User: A tryptophan sits on one strand of my target, a Fis family transcriptional regulator from Gammaproteobacteria, or possibly one domain of it.

The target sequence is: MKKSDKKIEKTLREALTAVCDEALGTIKGFVWLTHLVNFDVFPQSLKIVCVFETDDEQKQALDAQQDVFLYDHIQAKLSAVNIKIKNIRSHVFFDSEETCQRLHGGKWEERFKRLSTLH

My starting antibody Fv, with each chain numbered sequentially, is: VH: EVQLVQSGAEVKKPGESLKISCKGSGYTFTTHVRGWVRQMPGEGLEWLGIIITSSGDAKYSPSFQGQVTISVDKSINTAYLHWSSLKASDTAMYFCARINLYPSFDDDNGWYFDPWGQGTLVTVSS VL: EIQMTQSPSTLSASVGDRVTITCRASQSNDIYLAWYQQKPGKAPKLLIYKVSKRQSGVPSRFSASGSGTEFTLTISGLQPDDFATYYCQQGGFRRSAFGQGTKVEIK

Computed backbone of the complex, before any changes:
Amino acid sequence: MKKSDKKIEKTLREALTAVCDEALGTIKGFVWLTHLVNFDVFPQSLKIVCVFETDDEQKQALDAQQDVFLYDHIQAKLSAVNIKIKNIRSHVFFDSEETCQRLHGGKWEERFKRLSTLH
Amino acid sequence: EVQLVQSGAEVKKPGESLKISCKGSGYTFTTHVRGWVRQMPGEGLEWLGIIITSSGDAKYSPSFQGQVTISVDKSINTAYLHWSSLKASDTAMYFCARINLYPSFDDDNGWYFDPWGQGTLVTVSS
Amino acid sequence: EIQMTQSPSTLSASVGDRVTITCRASQSNDIYLAWYQQKPGKAPKLLIYKVSKRQSGVPSRFSASGSGTEFTLTISGLQPDDFATYYCQQGGFRRSAFGQGTKVEIK
């Protein structure tokens, strides 16, 4: 990973940690988020995955339009560090521990490999 | 630096209630997840559960579901472990710890405990 | 539900020895495995997270590996400060469990 990529990675981690902390306090069932990125195609390749504990909690949050909360806060934190995303909604994804357990035995690394490689 | 400071040792009788505390300090934007771990005399570590201090959502180890209550007062960054009725078998050292959670998958992301509180010895004797 | 089994329960070793501690999970967990060191009367200290990554300040003589259900911690060139009890831990939101511990004693 290049020196410039390491700086962007640190900046992303700091900004998205702030979003994660706020979401933990606001959105019932939200547990954590992460990012996936190919620095050769940045920022277009940036994916942010917001993870809920259960499928039902994920559905309830989306039904209550709490995805808008996540879009807005992610956009704001990234903009504050000069990472400009044209269409934030195409960069944000929702998932659950239940879905990962069912499809990949709880192995997030395997599940994210498929998303990161775009197979 | 993040520090976790636990309440002092307790000596109790069976049937009494007890609430022990774990206060976080030293940092403004760190993770809001606390875990509780039990260590019985001469035994290993047992995970009890976690709490998200910002929401108050608690998750318990299946072995301890219904035996203790984990709660939080987020205004003072303090988590609690609470028994309504102590048993002699609750005699143990109780640790709290922060769950180190990062938003990035490709580097330091993990569900592990760091730092730990100093421990609270609870003695329940008849 | 998830059980972590460590072996051996106790081992005796001398300064300079290479020691290996094994941890077996009852269910697969190959991302969120950690190792801790605990000395008597003290809180545990994180050594290794995410299976093989050393925490800041942990000497390079500590290494770890594994996948699926089987994991190892290795101490190459045991030092006096390394006589302690070691625990593996499976992490995750609902999958946290500790092994029974391995006590490393001076021979």

Where does this design sit?

Advisor: It has no reliable placement on the target. All structures and binding effects here are computed predictions, not measurements.

User: Would heavy-chain L101F+Y102L make it lose grip?

Advisor: Yes, its predicted grip loosens. These CDR-H3 substitutions exchange an aliphatic side chain for a ring and vice versa. Neither version docks convincingly, so contacts offer no explanation.

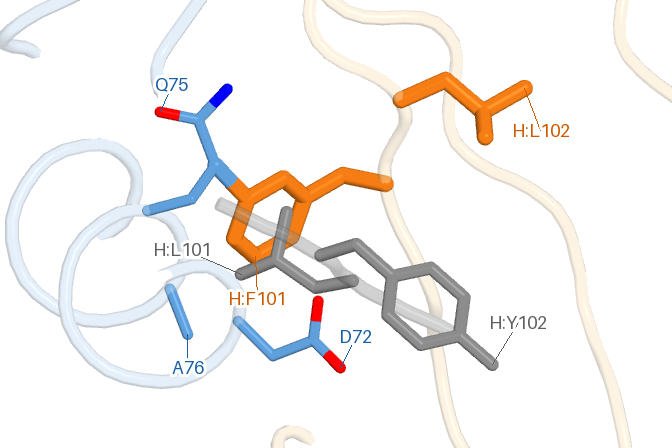
Heavy-chain L101F+Y102L with target Asp72, Gln75 and Ala76, the old binder overlaid on the new pose (old side chains gray, new orange, target blue). Here and below, any dashes link polar atoms that lie close in one sampled model; only those that persist from model to model count as bonds in the text.

User: Is heavy-chain Y102L+S104L+D106M plus light-chain S28A favourable?

Advisor: No, it is predicted to be unfavourable. Stripping polar groups from CDR-H3 and CDR-L1 makes the loops greasier without giving them a definite place to bind.

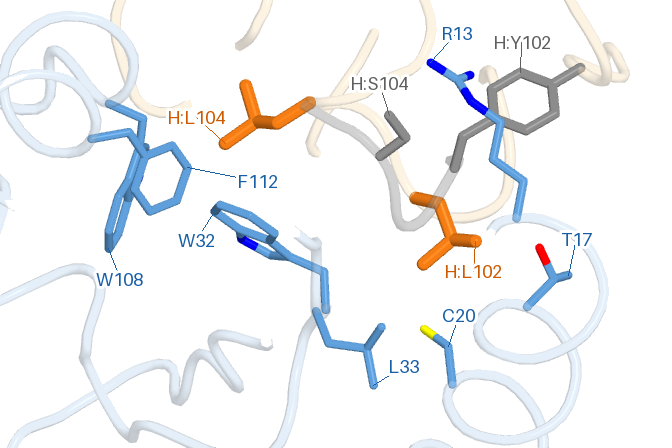
Heavy-chain Y102L+S104L with target Arg13, Thr17, Trp32 and Leu33.

User: Would heavy-chain L101S+Y102A+N109S plus light-chain Y32D leave binding unaffected?

Advisor: No, predicted binding drops. Smaller side chains in CDR-H3 and CDR-L1 offer less surface to bury, though the placement is too uncertain to confirm that reason.

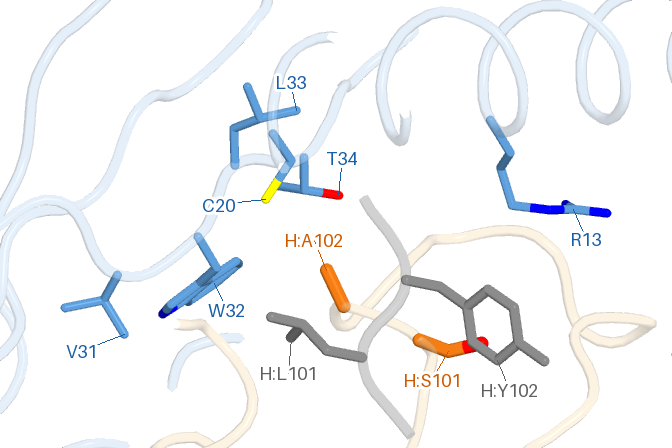
Heavy-chain L101S+Y102A with target Arg13, Cys20, Trp32 and Leu33.

User: Say whether heavy-chain S104I+D107W raises binding.

Advisor: It doesn't; modelled binding is about flat. CDR-H3 gains hydrophobic bulk and loses a charge, but remains unanchored. The starting sequence stays the working design.

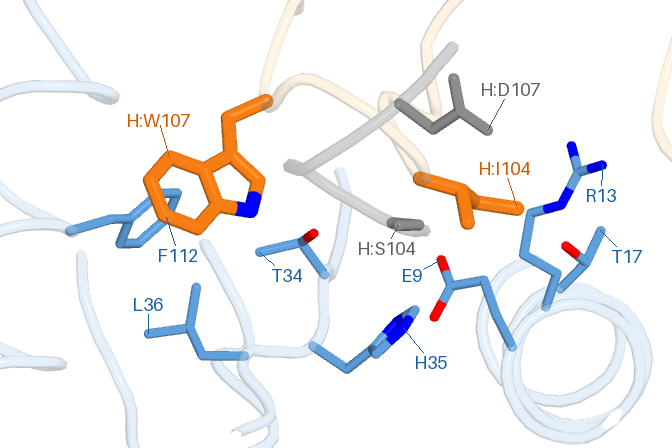
Heavy-chain S104I+D107W with target Glu9, Arg13 and His35.

User: Would one anticipate heavy-chain S54T+S104T binding less well?

Advisor: Yes, weaker binding is expected. These CDR-H2 and CDR-H3 positions each keep a hydroxyl and gain a methyl. No dependable contacts exist to explain the loss.

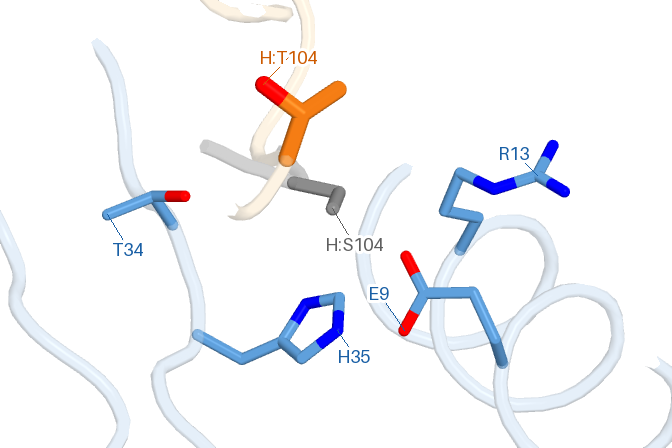
Heavy-chain S104T with target Glu9, Arg13, Thr34 and His35.

User: Does heavy-chain P103V+F105L+W111G plus light-chain I31L weaken or strengthen binding?

Advisor: It weakens predicted binding. CDR-H3 loses aromatic rings and a rigid proline, while CDR-L1 changes only in branching. The docking stays unresolved, and no substitution can be blamed individually.

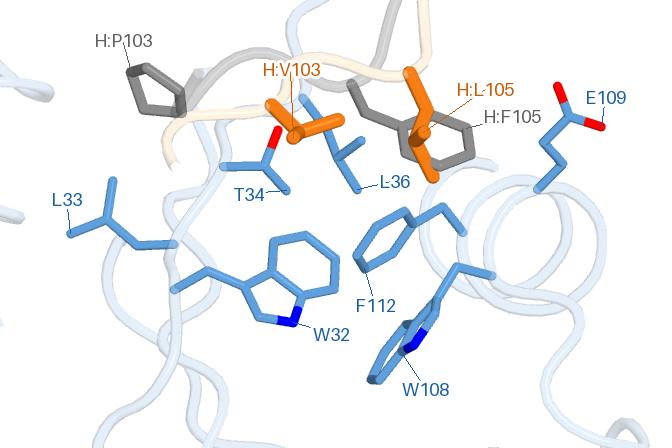
Heavy-chain P103V+F105L with target Trp32, Thr34 and Phe112.

User: Would heavy-chain S54D+Y102F+F105L plus light-chain R94L loosen the grip?

Advisor: Yes, the computed grip loosens. The CDR-H2 and CDR-L3 substitutions make the Fv more negative, perhaps unhelpfully, but there is no trustworthy interface to check that against.

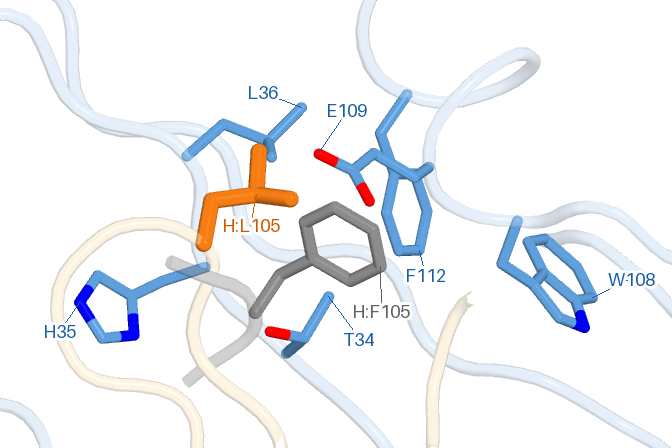
Heavy-chain F105L with target Thr34, Glu109 and Phe112.

User: Is heavy-chain H32Q+L101S+Y102H+F105R a favourable change?

Advisor: No, the prediction is unfavourable. Alongside the CDR-H1 substitution, CDR-H3 trades hydrophobic surface for polar and charged groups, and still finds no settled position.

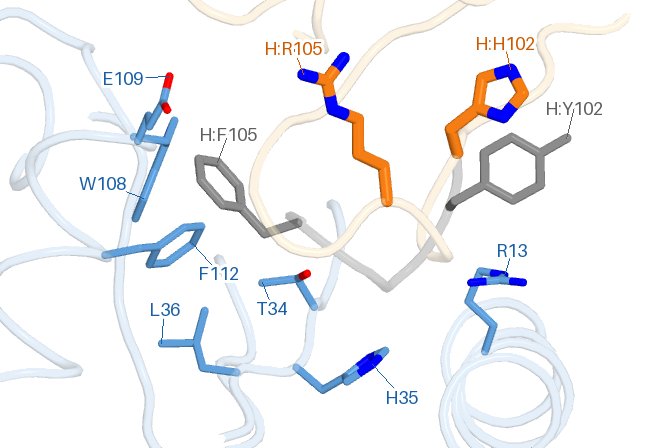
Heavy-chain Y102H+F105R with target Arg13, His35 and Glu109.

User: Is binding unaffected by heavy-chain I52A+S104Y plus light-chain I31V+Y32H?

Advisor: No, it is expected to drop. Side chains shrink in CDR-H2 and CDR-L1 while CDR-H3 gains a ring. The uncertain docking leaves the cause open.

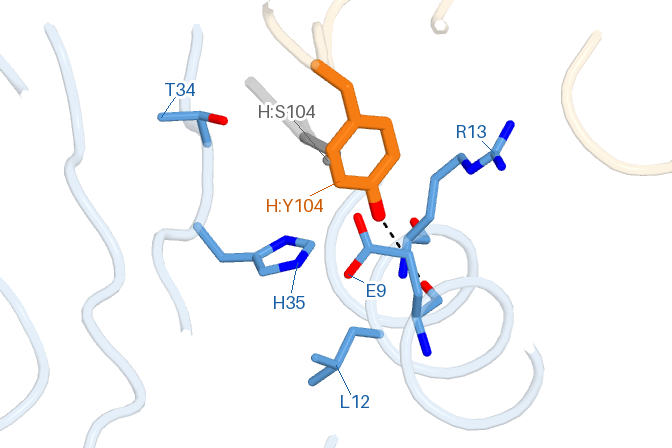
Heavy-chain S104Y with target Glu9, Leu12, Arg13 and His35.

User: Does heavy-chain L101F+Y102D+P103S plus light-chain D30G raise binding?

Advisor: It doesn't; it lowers predicted binding. Losing proline and adding glycine may loosen the loops, but no credible complex supports that guess. The working design is unchanged.

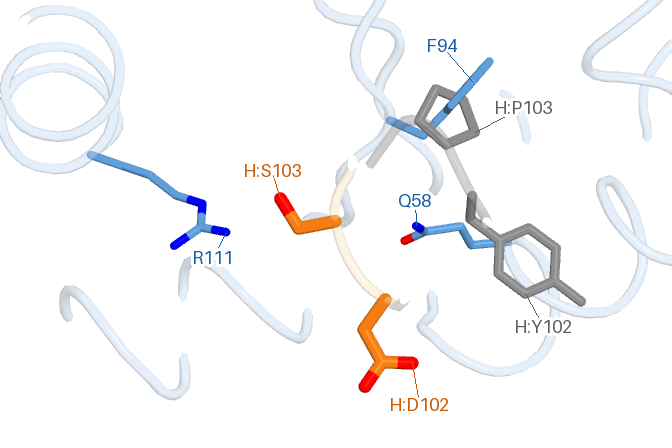
Heavy-chain Y102D+P103S with target Gln58, Phe94 and Arg111, the old binder overlaid on the new pose.

User: Should I expect weaker binding from heavy-chain I52V+P103V+D106Y plus light-chain G92H?

Advisor: No, far better binding is predicted, and this becomes the working design. A defined interface appears.

In CDR-H3, heavy-chain Tyr106 lies against target Glu9, His35, Leu36, Val37 and Phe39, and hydrogen-bonds to the Val37 backbone. Its ring offers packing surface that aspartate lacks, and removing the charge may ease repulsion from Glu9. Heavy-chain Val103 touches target Trp32 and makes a backbone hydrogen bond to Thr34. Unlike proline, valine has a backbone NH, which may help it pair with this strand.

Heavy-chain Val52 in CDR-H2 meets target Asp21 and Leu24. Light-chain His92 in CDR-L3 rests on target Val31 and hydrogen-bonds to Glu53. The substitutions arrive together, so the credit belongs to the set.

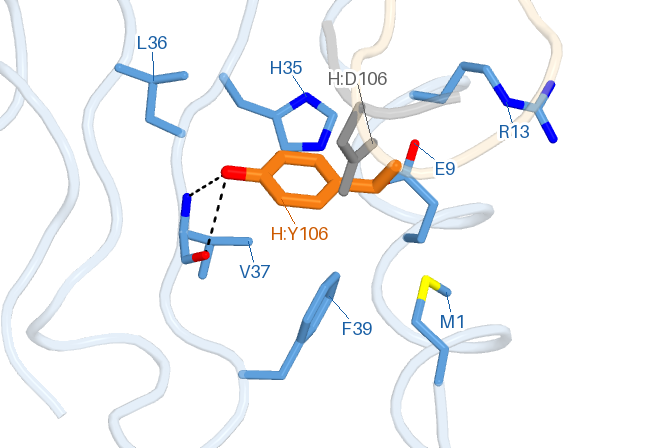
Heavy-chain D106Y with target Glu9, His35, Leu36, Val37 and Phe39.

User: Does heavy-chain Y102S+D107P strengthen or weaken that design?

Advisor: It weakens predicted binding greatly, and the defined placement disappears. In the working design, heavy-chain Tyr102 spans the target's helix at Arg13, Leu16 and Thr17 and its strand from Leu33 to His35, hydrogen-bonding to the His35 side chain and backbone. Serine is probably too short for that.

Heavy-chain Asp107 forms a salt bridge with target Arg13, despite lying near the like-charged Glu9. Proline gives up that pairing and constrains the loop. Either loss could matter.

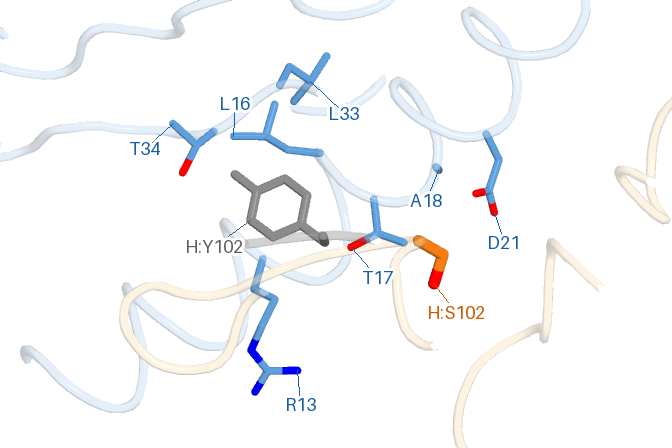
Heavy-chain Y102S, overlaid on the earlier design's pose, with target Arg13, Leu16, Thr17 and Leu33.

User: Would heavy-chain D57E+S104N plus light-chain I31T+R94K lose grip?

Advisor: Yes, the modelled grip loosens, so the working design stays. Light-chain Arg94 forms a salt bridge with target Glu57, whereas lysine only brushes the stretch from Ile27 to Phe30, so positive charge alone seems insufficient. Light-chain Ile31 packs against target Trp32 and Trp108, while the smaller threonine just grazes Gly106 and Trp108.

Heavy-chain Glu57 sits more loosely by target Gly25 than aspartate does. Heavy-chain Asn104 keeps serine's hydrogen bond to target Glu9 and adds contact with His35. Meanwhile heavy-chain Tyr102 slips off the helix toward target Trp32, with heavy-chain Val103 taking over at Arg13 and Leu16. That rearrangement may contribute.

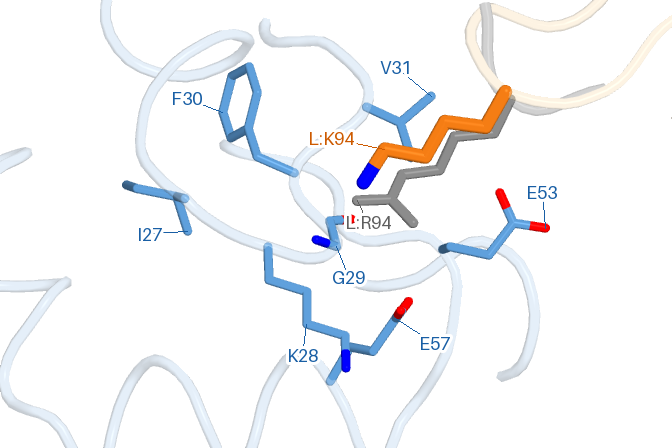
Light-chain R94K with target Ile27, Lys28, Phe30 and Glu57.

User: Is heavy-chain V103L+S104Y+D107K plus light-chain R95H favourable?

Advisor: No, it is predicted to be highly unfavourable, and the docking becomes unreliable. Heavy-chain Lys107 puts a positive charge where aspartate pairs with target Arg13. Light-chain His95 is shorter than arginine and mostly neutral, a poor replacement in the salt bridge to target Glu53. The larger heavy-chain Leu103 and Tyr104 may also disturb the hydrogen bonds to target Thr34 and Glu9. These effects cannot be separated.

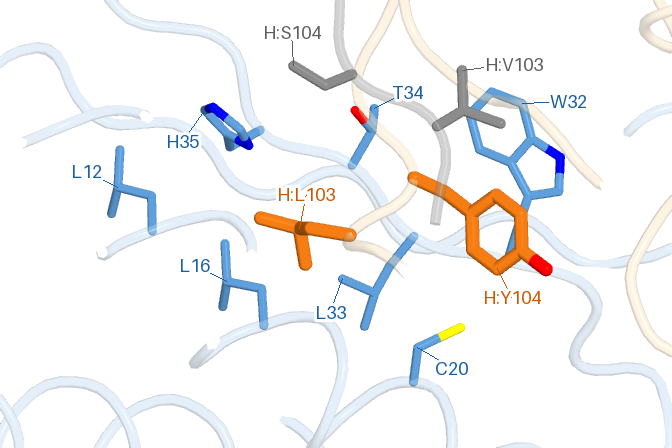
Heavy-chain V103L+S104Y, overlaid on the earlier design's pose, with target Leu12, Trp32, Thr34 and His35.

User: Would heavy-chain Y102F+F105K leave binding unaffected?

Advisor: No, computed binding drops sharply. Heavy-chain Phe102, lacking tyrosine's hydroxyl, holds no stable contact. Heavy-chain Phe105 lies against target Trp32, Thr34, Glu109 and Phe112, a largely aromatic patch, whereas lysine only skims Glu9 and Thr34.

The binder shifts. Heavy-chain Val103 moves from target Trp32 to Leu16 and Thr17, and heavy-chain Tyr106 leaves Glu9 and His35. A new salt bridge from light-chain Arg94 to target Glu53 apparently cannot compensate. The hydroxyl, the ring or both may be needed.

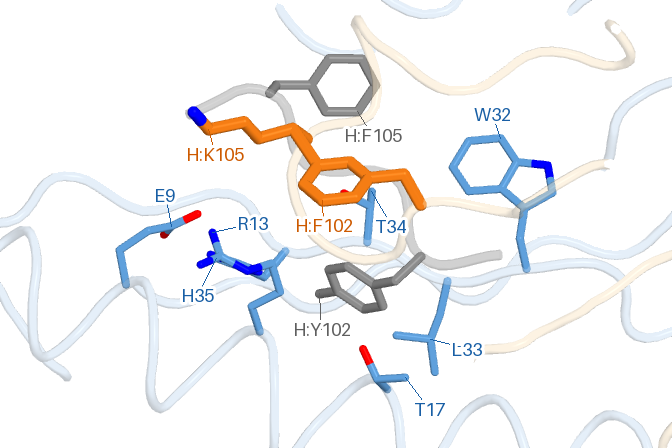
Heavy-chain Y102F+F105K with target Arg13, Trp32, Thr34 and His35.

User: Say whether heavy-chain H32Y plus light-chain I31L raises binding.

Advisor: It does in the prediction, and becomes the working design. In CDR-H1, heavy-chain His32 has a backbone hydrogen bond to target Asp21, while tyrosine makes no lasting contact. Light-chain Leu31 gives up isoleucine's packing on target Trp32 and Trp108, merely brushing Glu109.

Elsewhere, heavy-chain Val52 loses target Leu24, and heavy-chain Val103 and Phe105 lose Trp32. Heavy-chain Leu101, however, gains target Cys20 and Asp21. The benefit may be an indirect reseating of CDR-H3, but the contacts do not clearly explain it.

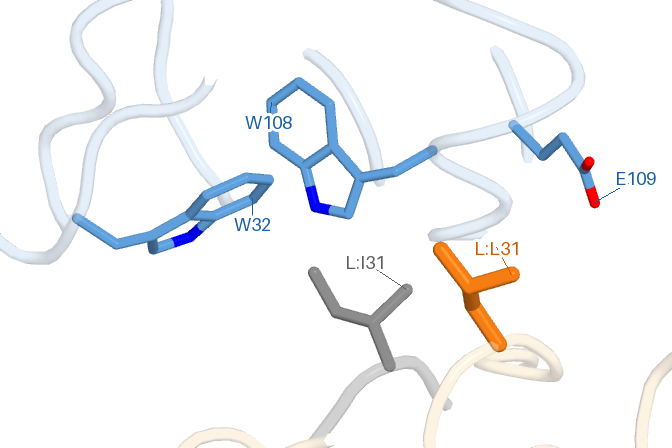
Light-chain I31L with target Trp32, Trp108 and Glu109.

User: Which design is best overall?

Advisor: That one, with far better predicted binding than the start and a confidently modelled interface. It carries heavy-chain H32Y+I52V+P103V+D106Y and light-chain I31L+G92H.

Its sequence is: VH: EVQLVQSGAEVKKPGESLKISCKGSGYTFTTYVRGWVRQMPGEGLEWLGIIVTSSGDAKYSPSFQGQVTISVDKSINTAYLHWSSLKASDTAMYFCARINLYVSFYDDNGWYFDPWGQGTLVTVSS VL: EIQMTQSPSTLSASVGDRVTITCRASQSNDLYLAWYQQKPGKAPKLLIYKVSKRQSGVPSRFSASGSGTEFTLTISGLQPDDFATYYCQQGHFRRSAFGQGTKVEIK

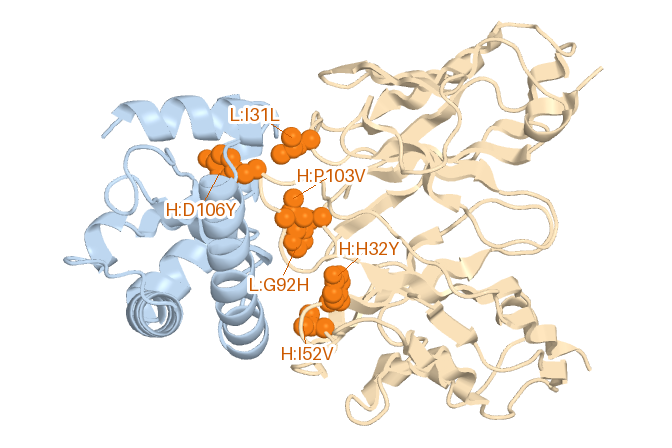
The whole final complex, target pale blue and binder pale orange, with side chains differing from the start as orange spheres.

User: What does this target want from a binder?

Advisor: The predictions favour a CDR-H3 fitted along the target's Trp32 to Leu36 strand and the neighbouring helix. Heavy-chain Tyr102 and Tyr106 combine ring packing with hydrogen bonds, to target His35 and Val37 respectively. Heavy-chain Val103 bonds through its backbone to target Thr34. Hydrophobic heavy-chain Leu101, Phe105 and Trp111 cover target Leu24, Phe112 and Trp32 respectively, helped by light-chain His92 at Trp32 and light-chain Phe93 and Arg94 at Leu24.

Around this core, they favour matched polar partners: heavy-chain Ser104 for target Glu9, heavy-chain Ser54 for target Asp21, acidic heavy-chain Asp107 for target Arg13, and basic light-chain Arg95 for target Glu53 and Glu97.

They disfavour replacing heavy-chain Tyr102, putting charge at heavy-chain 105, placing proline or lysine at heavy-chain 107, and swapping out the CDR-L3 arginines. Each warning comes from combined substitutions, so no single one is established as the cause.